Interviewer: What surface does this minibinder cover on its target, a Cdc37 C-terminal domain-containing protein?

The target sequence is: MLVYRFRAADPSYAKMFRQEVDAFCDRLRKRGKDKRDAAIAEYETEEKAKRIAASPGGMDPQEVYESLPEDMRAAFDSQEVARLQEVAEKMDREVFTYHLQRCIDSGLWIPDANAAKEETVNNN

The 73-residue starting binder is: SAAEREEERRDFLAFIERNLRRLAAFARRTGEAGTAREMGERMWDQLAEILGLMPDIVTEADREAVIRRVFDQ

Predicted starting complex, target first:
Amino acid sequence: MLVYRFRAADPSYAKMFRQEVDAFCDRLRKRGKDKRDAAIAEYETEEKAKRIAASPGGMDPQEVYESLPEDMRAAFDSQEVARLQEVAEKMDREVFTYHLQRCIDSGLWIPDANAAKEETVNNN
Amino acid sequence: SAAEREEERRDFLAFIERNLRRLAAFARRTGEAGTAREMGERMWDQLAEILGLMPDIVTEADREAVIRRVFDQ
Repeated sequence: MLVYRFRAADPSYAKMFRQEVDAFCDRLRKRGKDKRDAAIAEYETEEKAKRIAASPGGMDPQEVYESLPEDMRAAFDSQEVARLQEVAEKMDREVFTYHLQRCIDSGLWIPDANAAKEETVNNN
Repeated sequence: SAAEREEERRDFLAFIERNLRRLAAFARRTGEAGTAREMGERMWDQLAEILGLMPDIVTEADREAVIRRVFDQ
């Protein structure tokens, strides 16, 4: 009397099929995401090259800004010299100078003879 | 200490002169050579202020010497 072949009958097989369907759907979503991500990356690569070409020292201002220590970036965003001075006093001078040099080289921070005039006169 | 202040002084003077010469070259490349000296004076003043260096670490005489050396050639 041979009895059975219920090996992984209902629950195991149903779970396995559900996992296969889920994996297939995930591959479709990933492929669509990958194409969009590749197009975005190509666009960003082209824009980065433009920023580097326009920079004083061949550094991307966007990458430099994003690489700043959080306290230094916050001080730049505040536009307050006093905040930046506080960071300069607290931060390791070598670390601050390293990031400051990158700001200069990227064009994030260049003294412009006309910048204050343009902000206060031309657009107000 | 005095030795630390002298080292900080030397480091800043090398740093600022290097960047002023690059600024002068950038100003020439972008057609702004006529304002290059003023841009350089602002760079000195802003960096010295941010780093808290005047008058204790660097002086007005240092500023005049460096600016003249870079822009009066």

Designer: Two binder helices lie across target helices and adjoining loops. The target offers hydrophobic side chains, including L84, F96, L100 and W109, alongside polar R93, Q101 and D105. Every structure and effect on binding here is computed, not measured.

Interviewer: Each step alters the parent sequence, the best binder so far. Is the swap T35G good or bad for binding?

Designer: Neither, as predicted. T35, in the binder's second helix, rests against target A113, which glycine only grazes. That contact seems to matter little, and the parent stays.

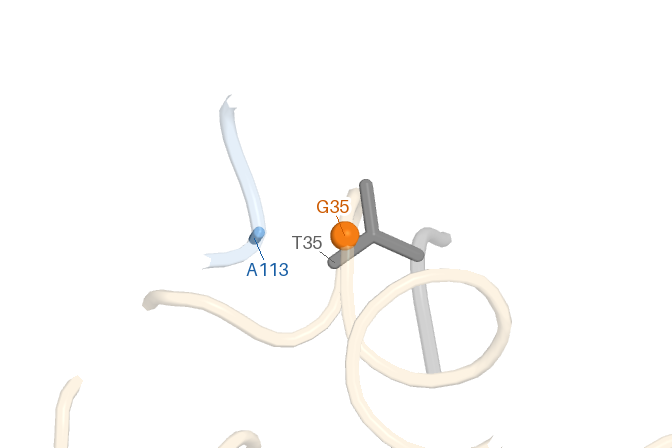
T35G beside target A113, with the old side chain gray, the new one orange and the target's residues blue. In every panel, a dashed line is a polar contact in that particular model; a bond that most other predictions lack is treated as absent in the text.

Interviewer: Evaluate R18K: better binder, worse, or equivalent?

Designer: Equivalent in the model, so it is not kept. Both long, positive side chains hydrogen-bond from the first helix to target Q101.

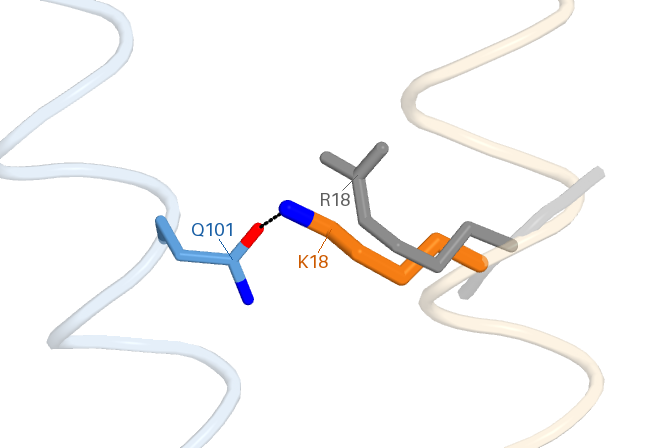
R18K beside target Q101.

Interviewer: What does E8D/L47R do to affinity?

Designer: It reduces predicted affinity. In the parent, E8 forms a salt bridge with target R93, and L47 lies against target L100 and W109. The variant cannot be placed reliably. Either shortening the acid or putting a charge among hydrophobic groups could be responsible.

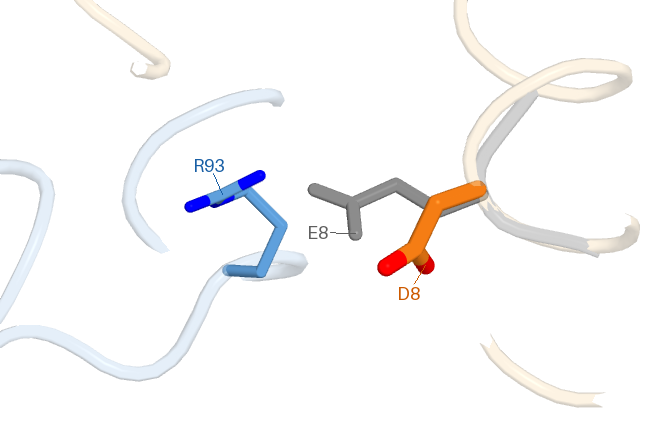
E8D near target R93, with the variant overlaid on the parent's pose.

Interviewer: Does Q46Y strengthen the binder's hold?

Designer: No, modelled binding gets weaker. Q46, in the second helix, sits against target W109, while the tyrosine version has no dependable placement. The ring may be too bulky there.

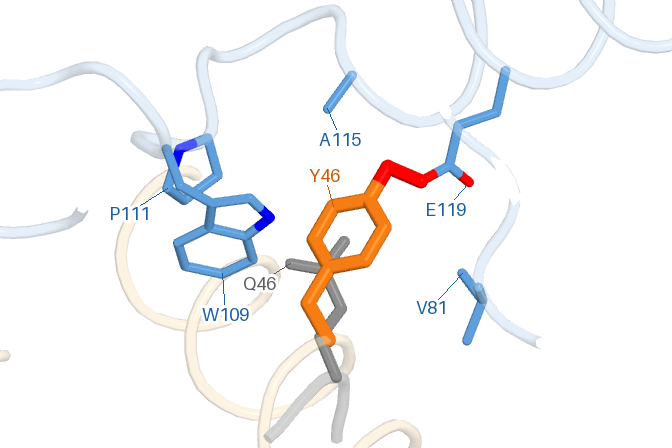
Q46Y among target V81, W109 and P111.

Interviewer: Does N19Q/L23P/L51H disrupt association?

Designer: Yes, it is predicted to. Binder N19 hydrogen-bonds to target Q101, L23 skims target I110, and L51 leans on target R93 and F96. No trustworthy complex emerges afterward. Proline may distort the first helix, but the swaps cannot be separated.

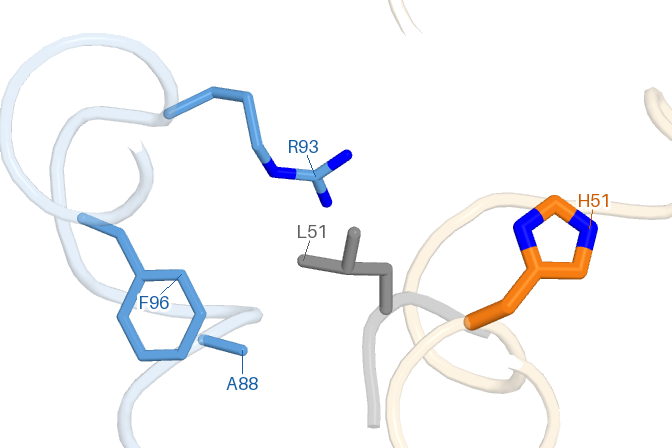
L51H near target A88, R93 and F96, with the variant overlaid on the parent's pose.

Interviewer: Good or bad for binding: R29K?

Designer: Neither, by prediction. This first-helix position trades glancing contact with target S55 and P56 for an equally light touch on A53. Binder F26 and I50 pick up target A54 and W109, respectively, without evident benefit. The starting design remains the parent.

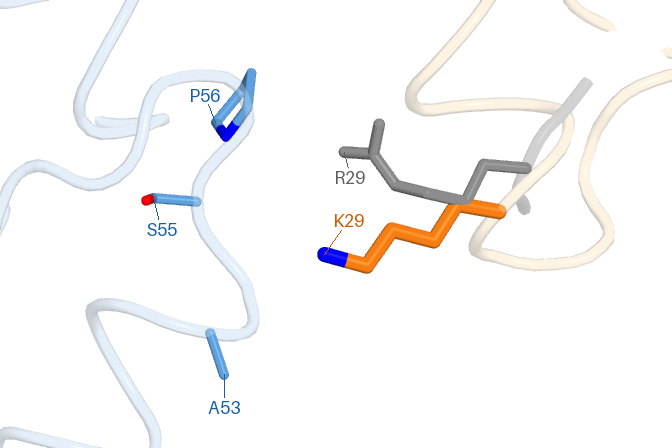
R29K beside target A53, S55 and P56.

Interviewer: Is F15Y better, worse, or equivalent?

Designer: A worse binder, as computed. F15, in the first helix, nestles against target T97, L100 and Q101. With tyrosine the binding geometry is uncertain, so I can only infer that its added hydroxyl fits poorly.

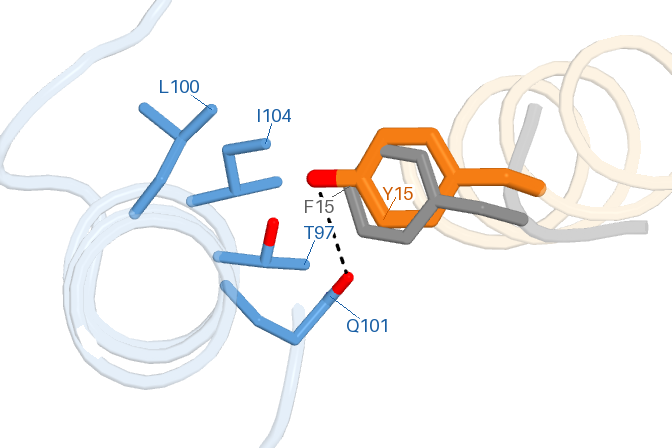
F15Y among target T97, L100, Q101 and I104.

Interviewer: What does L51Y do to affinity?

Designer: It raises predicted affinity greatly, giving a new parent sequence. On the second helix, tyrosine keeps leucine's contacts with target R93 and F96, reaches L100 and hydrogen-bonds to T97. A ring tipped with a hydroxyl seems to suit this hydrophobic patch with a polar neighbour. Elsewhere, binder R42 gains target P111 and I50 gains target W109, while binder F15 loses target Q101 and L47 loses target L100.

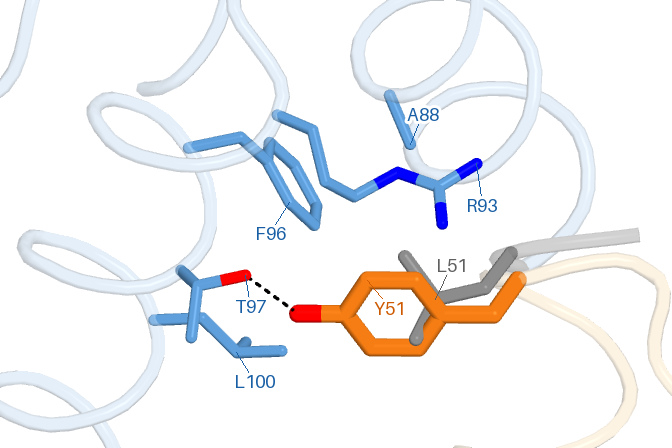
L51Y among target R93, F96, T97 and L100.

Interviewer: Does R29L strengthen the hold?

Designer: No, predicted binding gets far weaker. In this parent, R29 hydrogen-bonds to the backbone of target S55. Leucine's side chain cannot, and the variant finds no convincing placement. Since lysine is tolerated in the earlier parent, the position may prefer a positive or polar group.

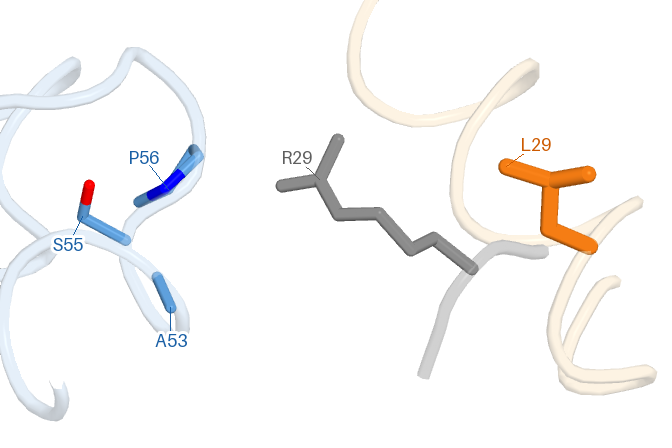
R29L near target A53, S55 and P56, with the variant overlaid on the parent's pose.

Interviewer: Does D11W/F26H/E49Q disrupt association?

Designer: No, modelled association is promoted, and all three swaps enter the parent. Binder W11 brushes target R93 and T97, where aspartate has no lasting contact. H26 keeps target P56 but gives up S55 and I110. Q49, like glutamate, touches target V81 and makes a backbone hydrogen bond with Q85. Binder Q46 also gains target V81, while F15 loses target T97. These contacts do not clearly explain the gain.

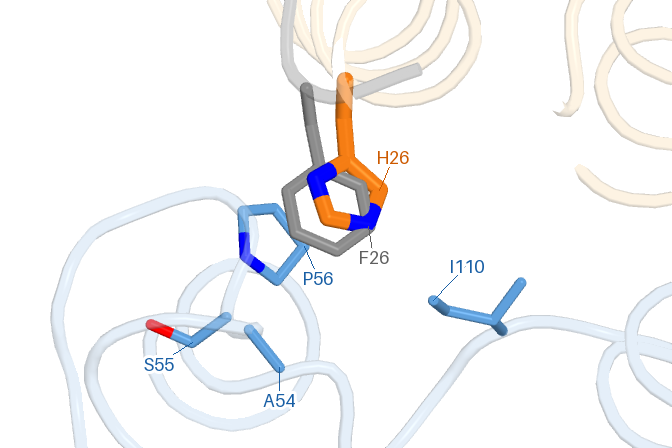
F26H beside target A54, S55, P56 and I110.

Interviewer: Is I50E good or bad for binding?

Designer: Very bad, the prediction says. I50, in the second helix, sits among target V81, L84, F96 and W109. Glutamate leaves no reliable complex, probably because burying a charge in that hydrophobic cluster is costly.

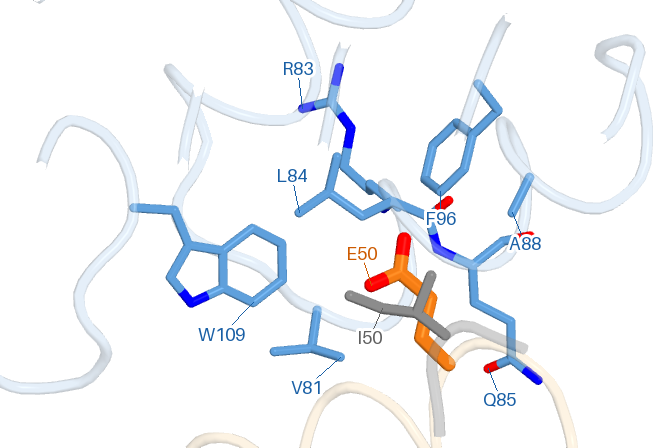
I50E among target V81, L84, F96 and W109, with the variant overlaid on the parent's pose.

Interviewer: Evaluate L20I/R22L: better, worse, or equivalent?

Designer: A better binder in the model, and the new parent. In the first helix, position 22 trades a salt bridge with target D105 for packing against it, and still touches P56. Position 20 has no consistent target contact either way. Binder F12 and F15 gain target R93 and T97, respectively, and R42 hydrogen-bonds to the backbone of target D112. The helices may seat better, though neither swap alone can be credited.

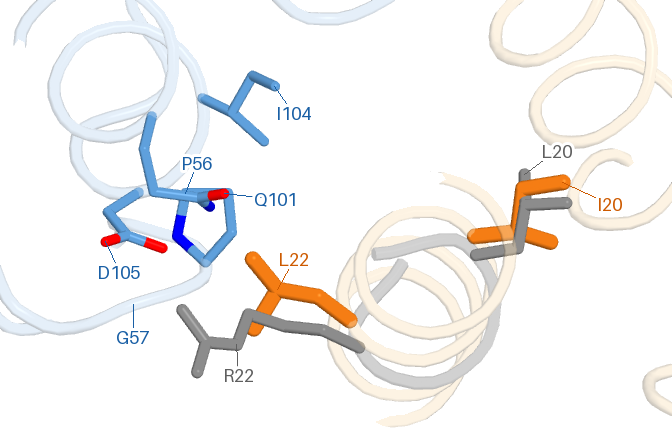
L20I/R22L with target P56, G57, I104 and D105.

Interviewer: What happens to affinity with R18N/N19R/H26Q?

Designer: It is predicted to fall. Binder position 18 loses its faint touch on target Q101, and 26 stays on target P56. R19 keeps the hydrogen bond to target Q101 and adds a salt bridge with D105, but leaves I104. Binder L22 loses target P56 and D105, and F12 loses target R93. Those losses may outweigh the gains, which include another salt bridge, from binder E7 to target R93.

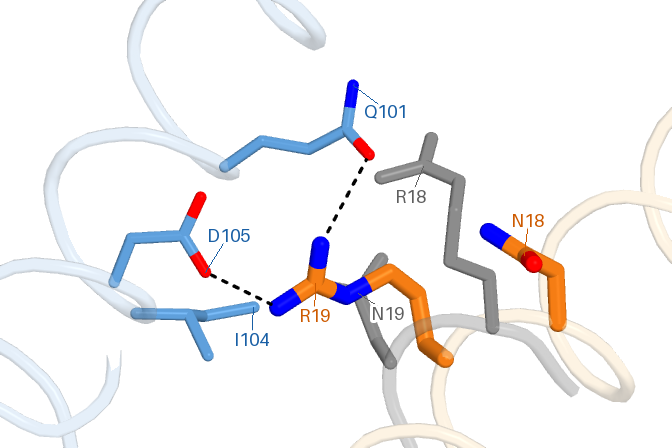
R18N/N19R beside target Q101, I104 and D105.

Interviewer: Does N19L/M43F strengthen the hold?

Designer: No, computed binding is far weaker. In the parent, N19 hydrogen-bonds to target Q101, and second-helix M43 fits against target I104, W109 and P111. The variant sits differently, with L19 on target F17 and E20, and F43 grazing target F6. The lost hydrogen bond, the rigid ring, or both may disfavor the original site.

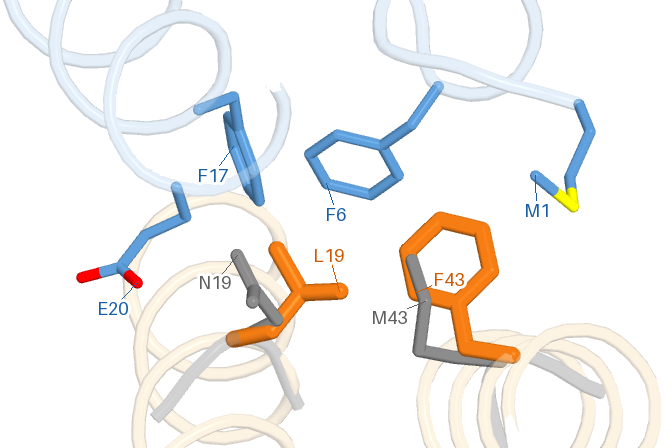
N19L/M43F near target F6, F17 and E20, with the parent overlaid on the variant's pose.

Interviewer: Does L22Y/L23E/R42V disrupt association?

Designer: Yes, severely, in the prediction. Binder Y22 loses leucine's contacts with target P56 and D105. Position 23 leaves target P111 and only skims P56 and I104. V42 retains target P111 but lacks the hydrogen bond to D112. Binder Q46 also loses its hydrogen bond to target W109, and M43 leaves target I104, suggesting a general loosening around the loops.

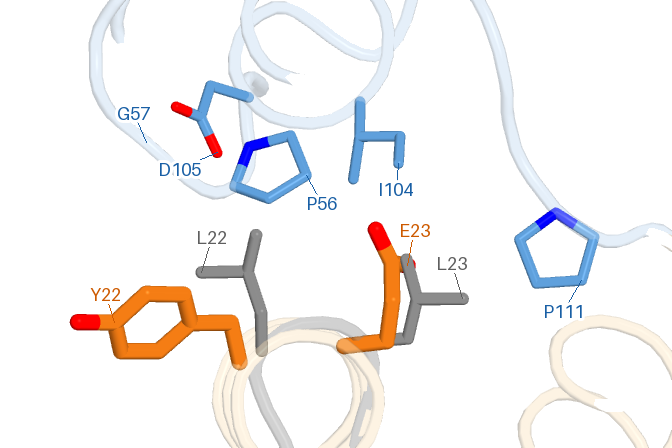
L22Y/L23E with target P56, I104, D105 and P111.

Interviewer: Good or bad for binding: R18Y/N19A/I50A?

Designer: Very bad, as modelled, with no credible placement. Binder R18 only brushes target Q101, but N19 hydrogen-bonds to it, and I50 fills the hydrophobic cluster around target F96. Alanine can do neither job, a plausible cause, although no swap is isolated.

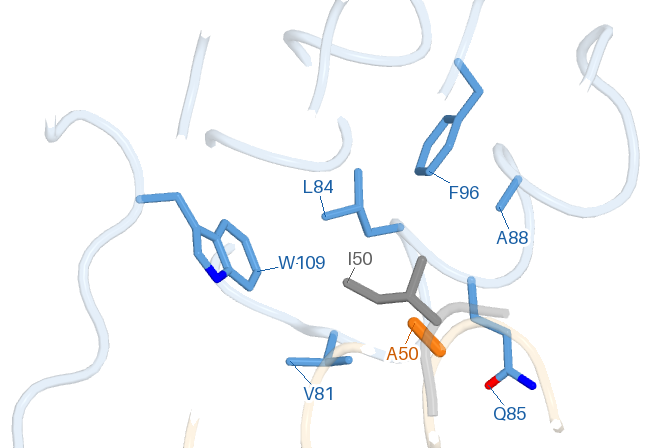
I50A among target V81, L84, F96 and W109, with the variant overlaid on the parent's pose.

Interviewer: Is F15V/M43Q/Y51H better, worse, or equivalent?

Designer: Worse in predicted binding. Binder V15 leaves target T97 and just reaches Q101. Q43 keeps target P111 but loses I104 and W109. H51 retains only target F96, without the hydrogen bond to T97. New contacts, including a salt bridge from binder R18 to target D105, apparently cannot offset the thinner packing.

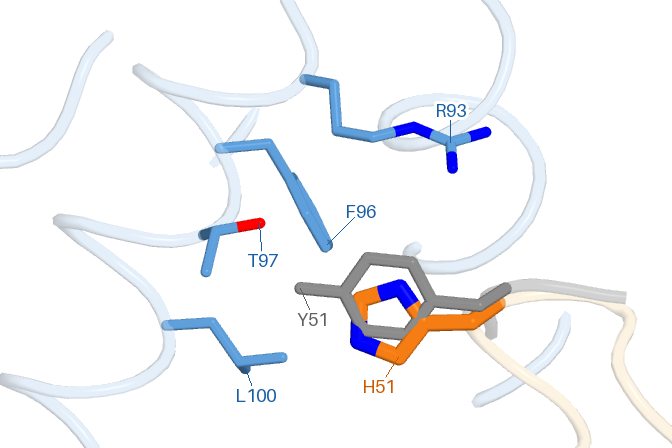
Y51H among target R93, F96, T97 and L100.

Interviewer: Which design comes out best overall?

Designer: The one carrying D11W/L20I/R22L/F26H/E49Q/L51Y. It is predicted to bind far better than the start, with a confidently modelled interface.

Its sequence is: SAAEREEERRWFLAFIERNIRLLAAHARRTGEAGTAREMGERMWDQLAQIYGLMPDIVTEADREAVIRRVFDQ

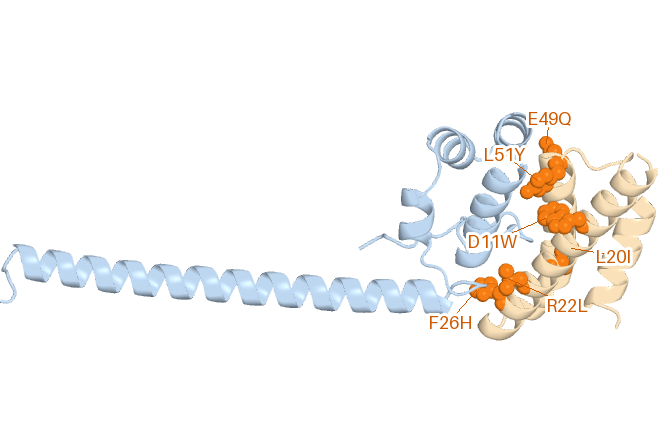
The whole final complex, with the target pale blue, the binder pale orange and side chains that differ from the start as orange spheres.

Interviewer: What does this target want from a binder?

Designer: The predictions favor a hydrophobic core with well-placed hydrogen bonds. The clearest cases are on the second helix: isoleucine at 50 against target V81, L84, F96 and W109, and tyrosine at 51, covering target R93, F96 and L100 while bonding to T97. Single swaps also favor phenylalanine at binder position 15, glutamine at 46, and arginine or perhaps lysine at 29.

With less certainty, because the swaps come in groups, they favor binder N19 for target Q101, leucines at 22 and 23 against the loops, flexible M43 over target I104, W109 and P111, and R42 reaching the backbone of target D112.

They disfavor a negative charge at binder position 50, tyrosine at 15 or 46, leucine at 29, and combinations that shrink the core side chains. Added salt bridges do not appear to make up for lost packing.